# Designing a minibinder against an Acinetobacter B12-binding domain

The target is a cobalamin (B12)-binding domain-containing protein from Acinetobacter, possibly represented here by a single domain.

Target sequence: MKAIVCTIPSDSHSWNLVFMSLFLQDHGYDVVNLGACTPISSILQEIYRNRPDLILVSTVNGHGYIEGVDIAKKLKNNNATKNIKLVIGGKVGVSGDENIKHLEVLVNSGFDGVFIENSTSDGLNEFILFLESISKEINVA

The site centers on a helical stretch of the target from Trp15 to Asp26, with neighboring loops. The binder has 81 residues.

Starting binder: SPKSKLKELLEDLTEEEFEEFLRIFRRGARKYKKMINDGASDEELIKLARKTIKELEVFFGDDPTPDQINTLFKIFIRQEQ

A model of the two together, with the target as the first chain:
């Protein structure tokens, strides 16, 4: 199974991308990490070069609820890319409680999963369950 | 191999920087394994993670969290068995 790990164009954090890349590799994915400040065009170029089973947008700068929507709209409005599993995780807003309010916006934009870290949520365990569900769909199909 | 996959993700490091990163990380992972086997508290494991983060700061422009480092220790120990 193949995954793209990327972030939003405004996010210069890199450790979250390395962490999520190693985490996905441990779950059996061949991972391409597109690096910090990912242009949306780079995501599209990598999709066309080597179509993934999963795209993970990992962002921690608090702008994910805006720039993540832009990514989802571009991918979900394109017949060549709209069926690729697309997820976002990390800190998508500037405060923990506001991350929950942004959940509906991100889901409505087309993300197949939204995994938010907060004081009462284990977003990583939810992501594990999501990865297991994708594995079942690919093996059955 | 786990080392070669990690090297691909850290291509921005020179070979010398990568080997130093790996030496620091492996030392932390071995101590983590011993502390788990000895029944260390969550607070003691966080202290190890923070020490490891300080040693790794030279390689990155941002810091991991203690939970991220401890998760990576678990992964690395499993893969090195």
């Amino acid at each position: 199974m193949k995954a793209i790990v990327c972030t939003i164009p405004s996010d210069s954090h890199s450790w979250n991308l390395v962490f999520m890349s190693l985490f996905l590799q441990d779950h059996g994915y061949d991972v391409v990490n597109l690096g910090a400040c990912t242009p949306i065009s780079s995501i599209l170029q990598e999709i066309y070069r080597n179509r993934p089973d999963l795209i993970l947008v990992s962002t921690v700068n608090g702008h994910g609820y805006i720039e993540g929507v832009d990514i989802a709209k571009k991918l979900k409005n394109n017949n060549a890319t709209k069926n690729i599993k697309l997820v976002i995780g990390g800190k998508v807003g500037v405060s923990g409680d506001e991350n929950i309010k942004h959940l509906e916006v991100l889901v409505n934009s087309g993300f197949d999963g939204v995994f938010i870290e907060n004081s009462t949520s284990d977003g990583l365990n939810e992501f594990i369950l999501f990865l297991e569900s994708i594995s079942k769909e690919i093996n059955v199909a | 191999s786990p080392k070669s996959k990690l090297k691909e993700l850290l291509e921005d490091l020179t070979e010398e920087e990568f080997e130093e990163f790996l030496r620091i990380f492996r030392r932390g992972a071995r101590k983590y394994k011993k502390m788990i086997n000895d029944g260390a508290s969550d607070e003691e494991l966080i202290k190890l993670a923070r020490k490891t983060i300080k040693e790794l700061e030279v390689f990155f422009g941002d810091d991991p969290t203690p939970d991220q480092i401890n998760t990576l220790f678990k992964i690395f120990i499993r893969q090195e068995q």

All structures here are modeled, so every effect on binding is a prediction rather than a measurement. Each design mutates the parent sequence, meaning the best binder so far, and is compared with it.

## Design 1: methionine in place of Pro64

Problem: What happens when this binder loop trades proline for a flexible side chain?

Solution: Predicted binding is reduced. Pro64 rests against the target's Trp15, and the mutant has no reliable pose. Proline's ring may both supply a contact and hold the loop in shape.

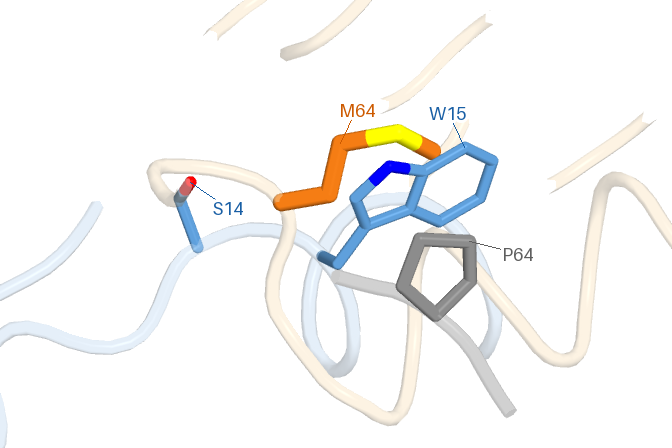
Methionine (orange) in place of Pro64 (gray), overlaid on the parent's pose, with the target's Ser14 and Trp15 (blue). Each close-up shows one of several predicted models, with close polar atoms joined by dashes; some don't hold up in repeat predictions, and the text doesn't count them.

## Design 2: phenylalanine in place of Gln68

Problem: Does an aromatic ring suit this position in the binder's helix 4?

Solution: The design is predicted to bind more weakly. Gln68 lies against the target's Phe19. Pairing two rings sounds attractive, but the mutant's placement is uncertain, perhaps because a rigid ring fits poorly here.

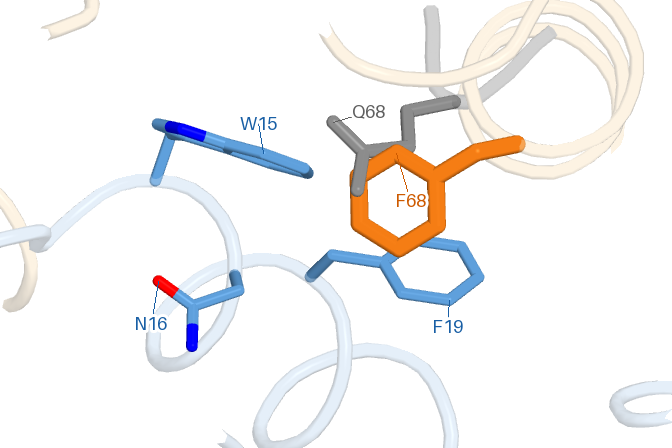
Phenylalanine in place of Gln68, with the target's Trp15, Asn16 and Phe19.

## Design 3: glutamate in place of Asp63, methionine in place of Gln68, leucine in place of Ile75, histidine in place of Arg78

Problem: How do these loop and helix 4 mutations fare together?

Solution: Predicted binding falls. In the parent, Asp63 grazes the target's Trp15, Gln68 meets Phe19, Ile75 contacts Phe23 and Asp26, and Arg78 forms a salt bridge with Asp26. Mostly neutral histidine would probably weaken that bridge, but without a dependable pose or separate tests, no single cause emerges.

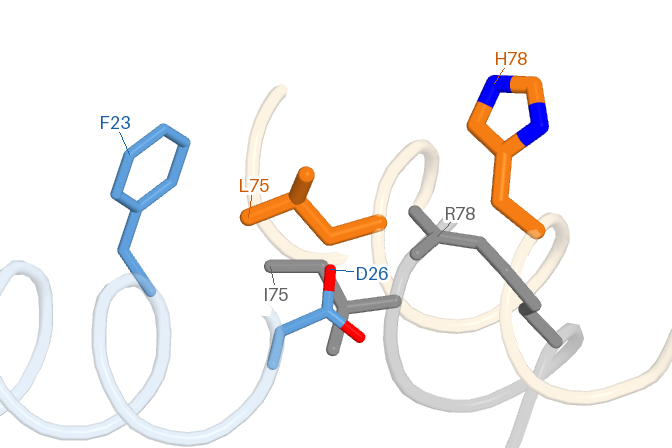
Leucine in place of Ile75 and histidine in place of Arg78, with the target's Phe23 and Asp26.

## Design 4: tyrosine in place of Asp67

Problem: What follows when a small acid in helix 4 becomes a large aromatic residue?

Solution: The design is predicted to bind far more tightly and becomes the parent sequence. Neither side chain touches the target steadily, so direct contacts do not explain the gain. Nearby, the binder's Asp63 and Gln68 settle against the target's Trp15, with Gln68 adding a hydrogen bond, while Asp62 loses its hold on His13 and Trp15.

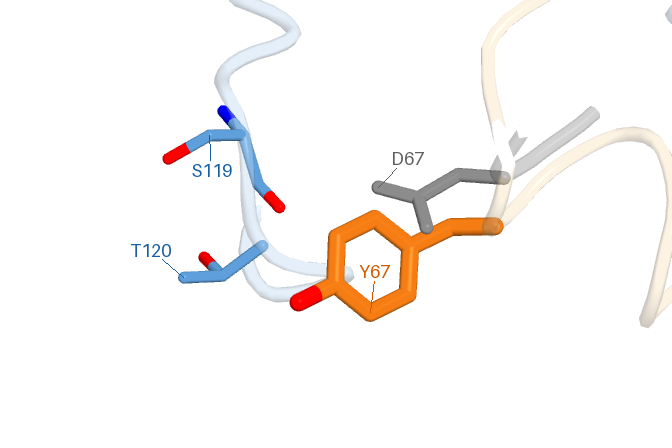
Tyrosine in place of Asp67, with the target's Ser119 and Thr120.

## Design 5: glutamate in place of Asp62

Problem: Does it help to lengthen this loop acid by one carbon?

Solution: Predicted binding is reduced. Asp62 has no steady contact in this parent, whereas glutamate reaches the target's His13, Ser14 and Trp15, hydrogen bonding to the backbone of the latter two. However, the binder's Leu6, Leu10 and Asp63 lose packing, which may offset these and other gains.

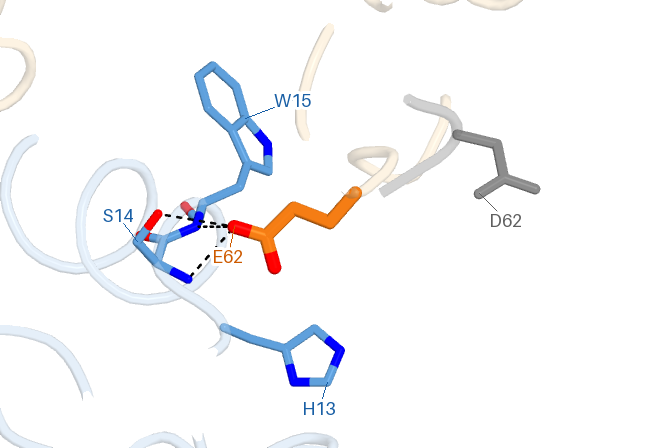
Glutamate in place of Asp62, with the parent overlaid on the new pose and the target's His13, Ser14 and Trp15.

## Design 6: glutamine in place of Leu9, tyrosine in place of Phe60

Problem: What does added polarity in helices 1 and 3 do?

Solution: Predicted binding is improved, and both mutations carry forward. Gln9 keeps leucine's contacts with the target's Ser21 and Leu22 but drops Val31. Tyr60 packs against Trp15 as phenylalanine does. The binder's Glu8 and Asp62 gain hydrogen bonds to Gln25 and the Ser14 backbone, respectively, while Asp63 and Gln68 loosen from Trp15. Neither mutation can be credited alone.

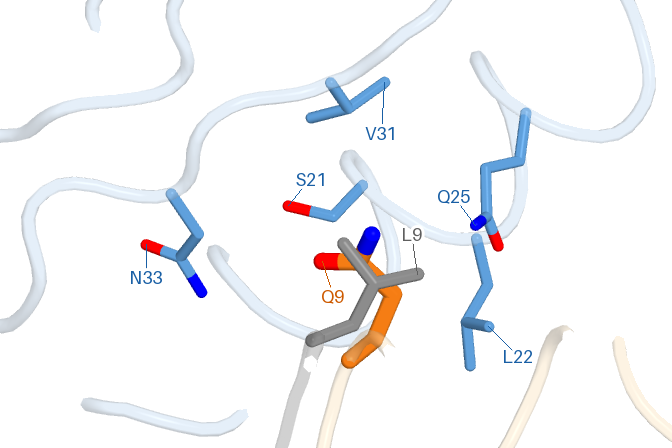
Glutamine in place of Leu9, with the target's Ser21, Leu22, Gln25, Val31 and Asn33.

## Design 7: glutamate in place of Asp63, lysine in place of Gln68

Problem: How does the binder respond to a longer loop acid and a positive charge in helix 4?

Solution: It is predicted to bind more weakly. Glu63 gains packing against the target's His13 and Trp15 and a backbone hydrogen bond. Lys68 keeps Phe19, hydrogen bonds to Asn16 and forms a salt bridge with Glu117. Yet the binder's Leu6, Phe21 and Asp62 lose contacts, so the new pairings may come at the expense of overall fit.

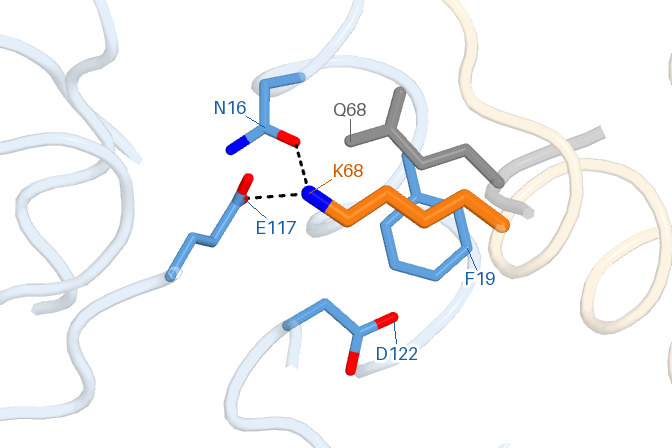
Lysine in place of Gln68, with the target's Asn16, Phe19, Glu117 and Asp122.

## Design 8: aspartate in place of Thr71, valine in place of Ile75

Problem: What comes of adding a charge and shortening a side chain along helix 4?

Solution: Predicted binding drops sharply, and the pose becomes uncertain. Thr71 lies against the target's Phe19, and Ile75 against Phe23 and Asp26. A charge beside an aromatic ring could be costly, and valine could leave a gap, but these effects are not separated.

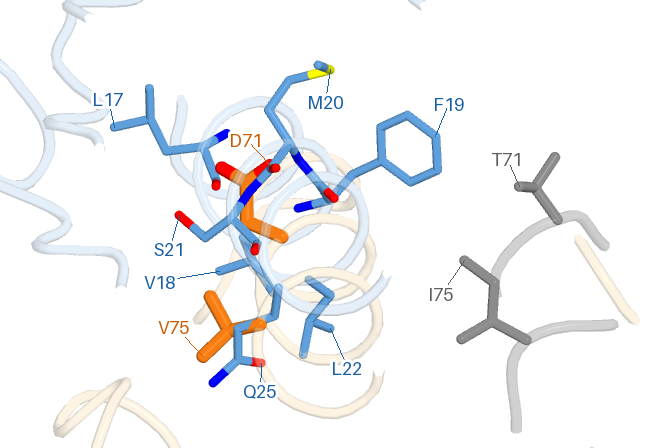
Aspartate in place of Thr71 and valine in place of Ile75, overlaid on the parent's pose, with target residues including Phe19 and Leu22.

## Design 9: threonine in place of Gln68

Problem: Can a shorter polar residue serve here?

Solution: The design is predicted to bind much more weakly. Gln68 contacts the target's Phe19, while the mutant cannot be placed with confidence. Since larger replacements also fare poorly, glutamine's particular combination of reach and neutral polarity may matter.

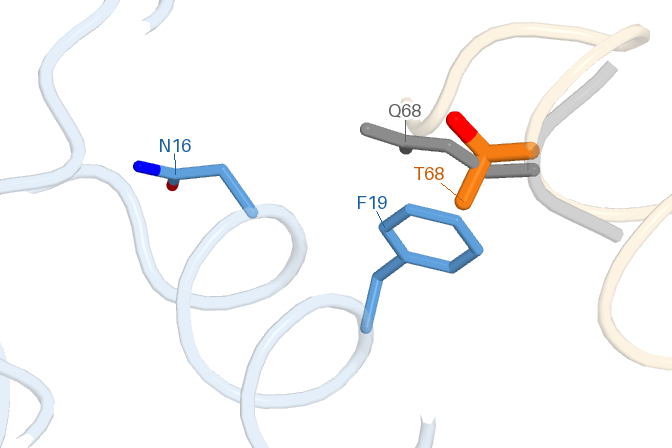
Threonine in place of Gln68, overlaid on the parent's pose, with the target's Asn16 and Phe19.

## Design 10: asparagine in place of Arg78

Problem: What does removing this positive charge from helix 4 do?

Solution: Predicted binding is greatly reduced. Arginine's salt bridge with the target's Asp26 disappears, and short, neutral asparagine finds no steady partner. The lost charge pair is the likely cause.

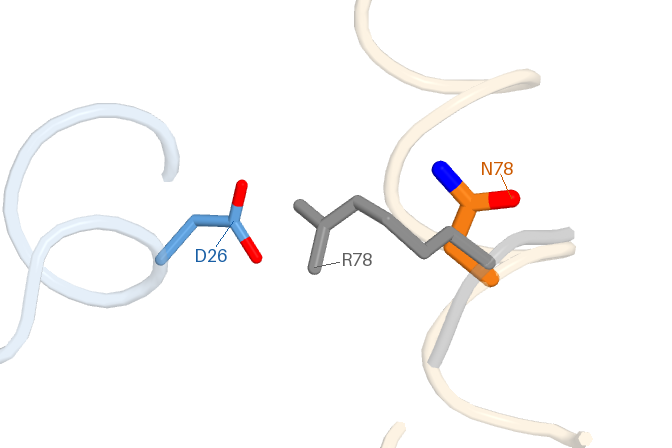
Asparagine in place of Arg78, with the target's Asp26.

## Design 11: tyrosine in place of Leu72

Problem: Does the middle of helix 4 welcome a larger side chain?

Solution: The mutant is predicted to bind far more weakly. Leu72 nestles against the target's Phe19 and Leu22, and tyrosine yields no trustworthy pose. Its bulk and hydroxyl probably suit this nonpolar patch badly.

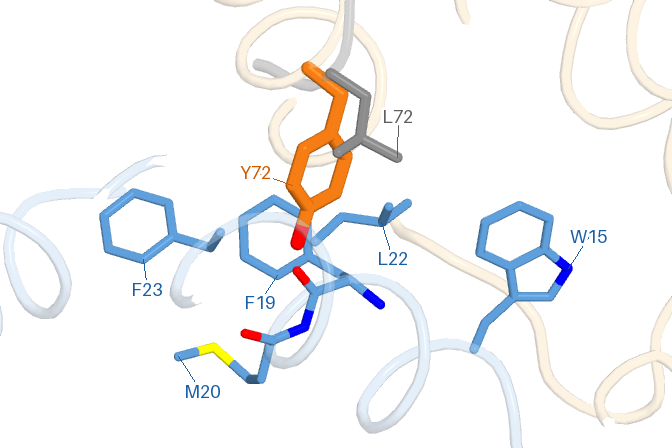
Tyrosine in place of Leu72, overlaid on the parent's pose, with target residues including Trp15, Phe19 and Leu22.

## Design 12: glutamine in place of Glu8

Problem: Does this charge in helix 1 matter?

Solution: Predicted binding is essentially unchanged, so Glu8 stays. Both side chains hydrogen bond to the target's Gln25, a neutral partner that needs no opposite charge.

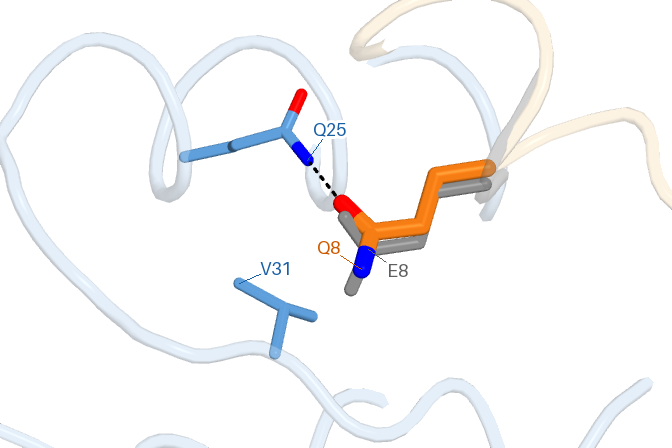
Glutamine in place of Glu8, with the target's Gln25 and Val31.

## Design 13: glutamate in place of Asp62, glutamine in place of Thr65, arginine in place of Lys74, lysine in place of Arg78

Problem: What do these charge-preserving mutations in the loop and helix 4 do together?

Solution: The design is predicted to bind more tightly and becomes the parent sequence. Position 62 gives up its contacts with the target's His13, Ser14 and Trp15. Gln65 newly brushes Trp15, Lys91 and Glu117, position 74 still has no steady partner, and Lys78 preserves the Asp26 salt bridge.

Elsewhere, the binder's Tyr67 gains packing against Phe19 and a hydrogen bond to Glu117, and Gln9 hydrogen bonds to Ser21. These shifts may explain the gain, but no mutation is isolated. Glu62 alone reduces predicted binding in an earlier parent.

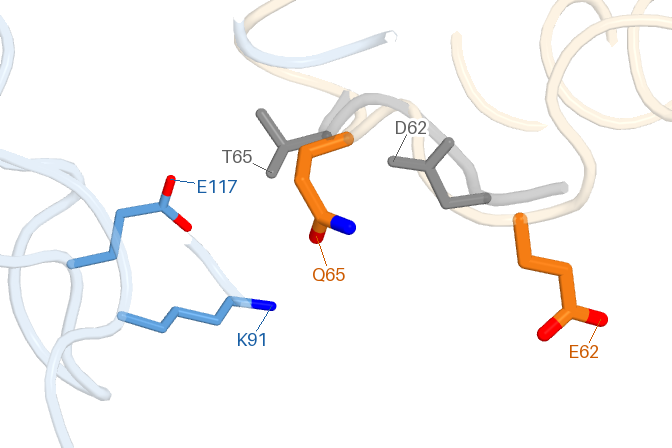
Glutamate in place of Asp62 and glutamine in place of Thr65, with the parent overlaid on the new pose and the target's Lys91 and Glu117.

## Design 14: glutamate in place of Gln9

Problem: What if this helix 1 amide becomes an acid?

Solution: Predicted binding stays about the same, and Gln9 remains. Glutamate keeps the contacts with the target's Ser21 and Leu22, adding packing against Val18 and hydrogen bonds to Gln25 and Asn33. The cost of pulling a charge away from water may cancel these gains.

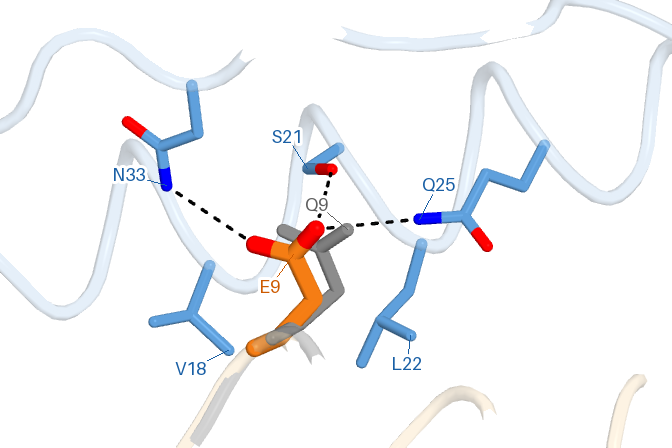
Glutamate in place of Gln9, with the target's Val18, Ser21, Leu22, Gln25 and Asn33.

## Design 15: glycine in place of Tyr67

Problem: What happens when this helix 4 side chain is removed?

Solution: Predicted binding falls steeply. Tyr67 packs against the target's Phe19, Glu117, Asp122 and Leu124 and hydrogen bonds to Glu117. Glycine loses all of this and may also destabilize the helix. New contacts from the binder's Glu62 do not compensate.

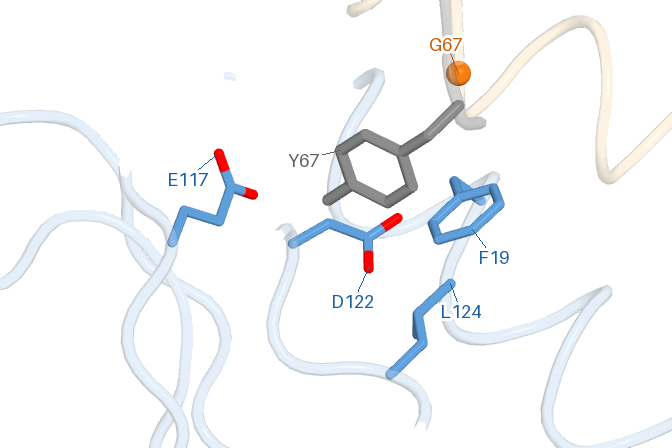
Glycine in place of Tyr67, with the target's Phe19, Glu117, Asp122 and Leu124.

## Design 16: serine in place of Gln9

Problem: Is a small hydroxyl enough at this helix 1 position?

Solution: The design is predicted to bind much more weakly. Serine touches only the target's Val18, losing Ser21 and Leu22. Leucine, glutamine and glutamate all reach those two, suggesting that length matters.

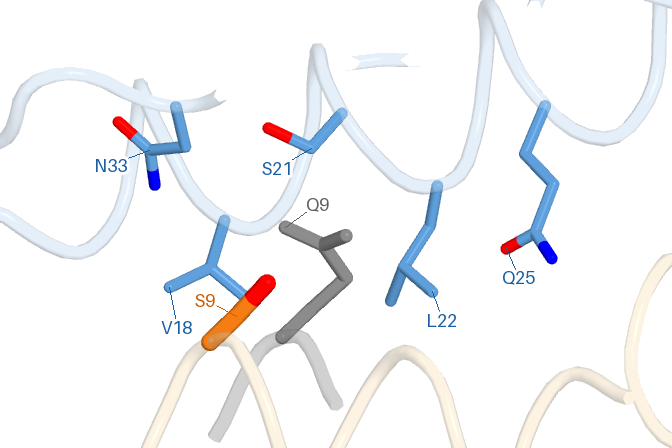
Serine in place of Gln9, with the target's Val18, Ser21, Leu22, Gln25 and Asn33.

## Design 17: valine in place of Thr71

Problem: Does this helix 4 position need its hydroxyl?

Solution: Predicted binding is about equal, and Thr71 stays. Similarly shaped valine keeps the contacts with the target's Phe19 and Phe23, so the hydroxyl seems dispensable. The binder's Tyr67 shifts from Phe19, Glu117 and Asp122 toward Ser119, Thr120 and Ser121.

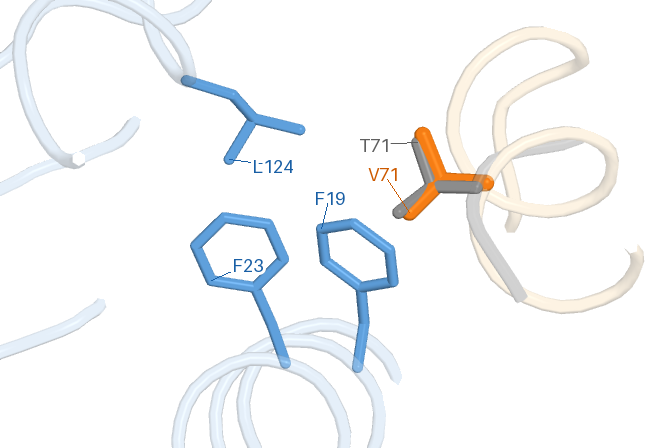
Valine in place of Thr71, with the target's Phe19, Phe23 and Leu124.

## Design 18: leucine in place of Phe21, asparagine in place of Asp63, lysine in place of Pro64, phenylalanine in place of Gln68

Problem: How do these mutations across helix 2, the loop and helix 4 combine?

Solution: Predicted binding is greatly reduced, with no reliable pose. All four original residues contact the target's Trp15, and Gln68 also meets Phe19. Disrupting the tryptophan's surroundings is a plausible cause, though individual contributions are unresolved.

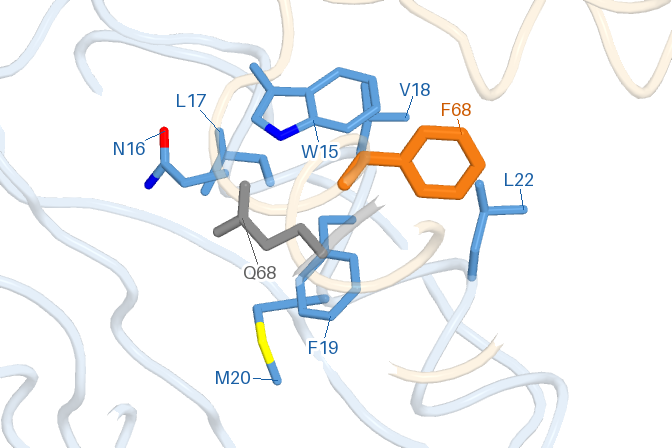
Phenylalanine in place of Gln68, overlaid on the parent's pose, with target residues including Trp15, Asn16 and Phe19.

## What the target wants from a binder

Design 13 is the best overall, predicted to bind far more tightly than the start, with a confidently modeled interface. It carries Gln9, Tyr60, Glu62, Gln65, Tyr67, Arg74 and Lys78.

Final binder: SPKSKLKEQLEDLTEEEFEEFLRIFRRGARKYKKMINDGASDEELIKLARKTIKELEVFYGEDPQPYQINTLFRIFIKQEQ

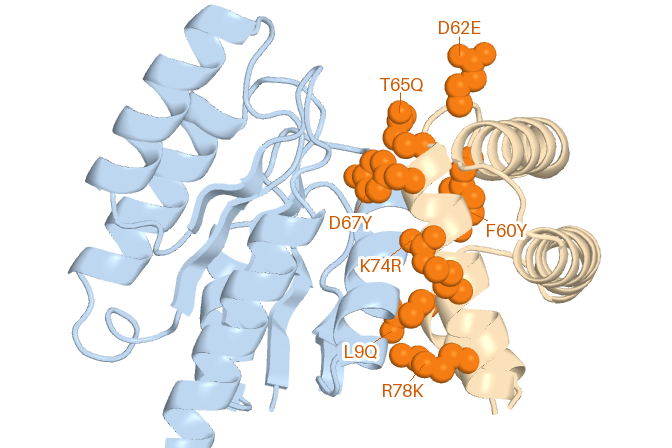
The final complex, with the target pale blue, the binder pale orange and side chains that differ from the start as orange spheres.

The predictions favor surrounding the target's Trp15 with the binder's Phe21, Tyr60, Asp63, Pro64, Gln68, Ile69 and Leu72. Along helix 4, they favor tyrosine at 67, glutamine at 68, threonine or valine at 71 and leucine at 72, around the target's Phe19. Ile75 and a long positive side chain at 78 meet the target's Asp26.

At the binder's other end, Leu6 and Leu10 cover the target's Leu22 and Val18. Position 9 favors the reach of glutamine or glutamate, while position 8 accepts either.

The predictions argue against replacing Pro64 or Gln68, crowding position 72, stripping the side chain from 67, shortening 9 or neutralizing 78. They also caution against introducing aspartate at 71 with valine at 75, and against gaining polar contacts at the expense of existing packing.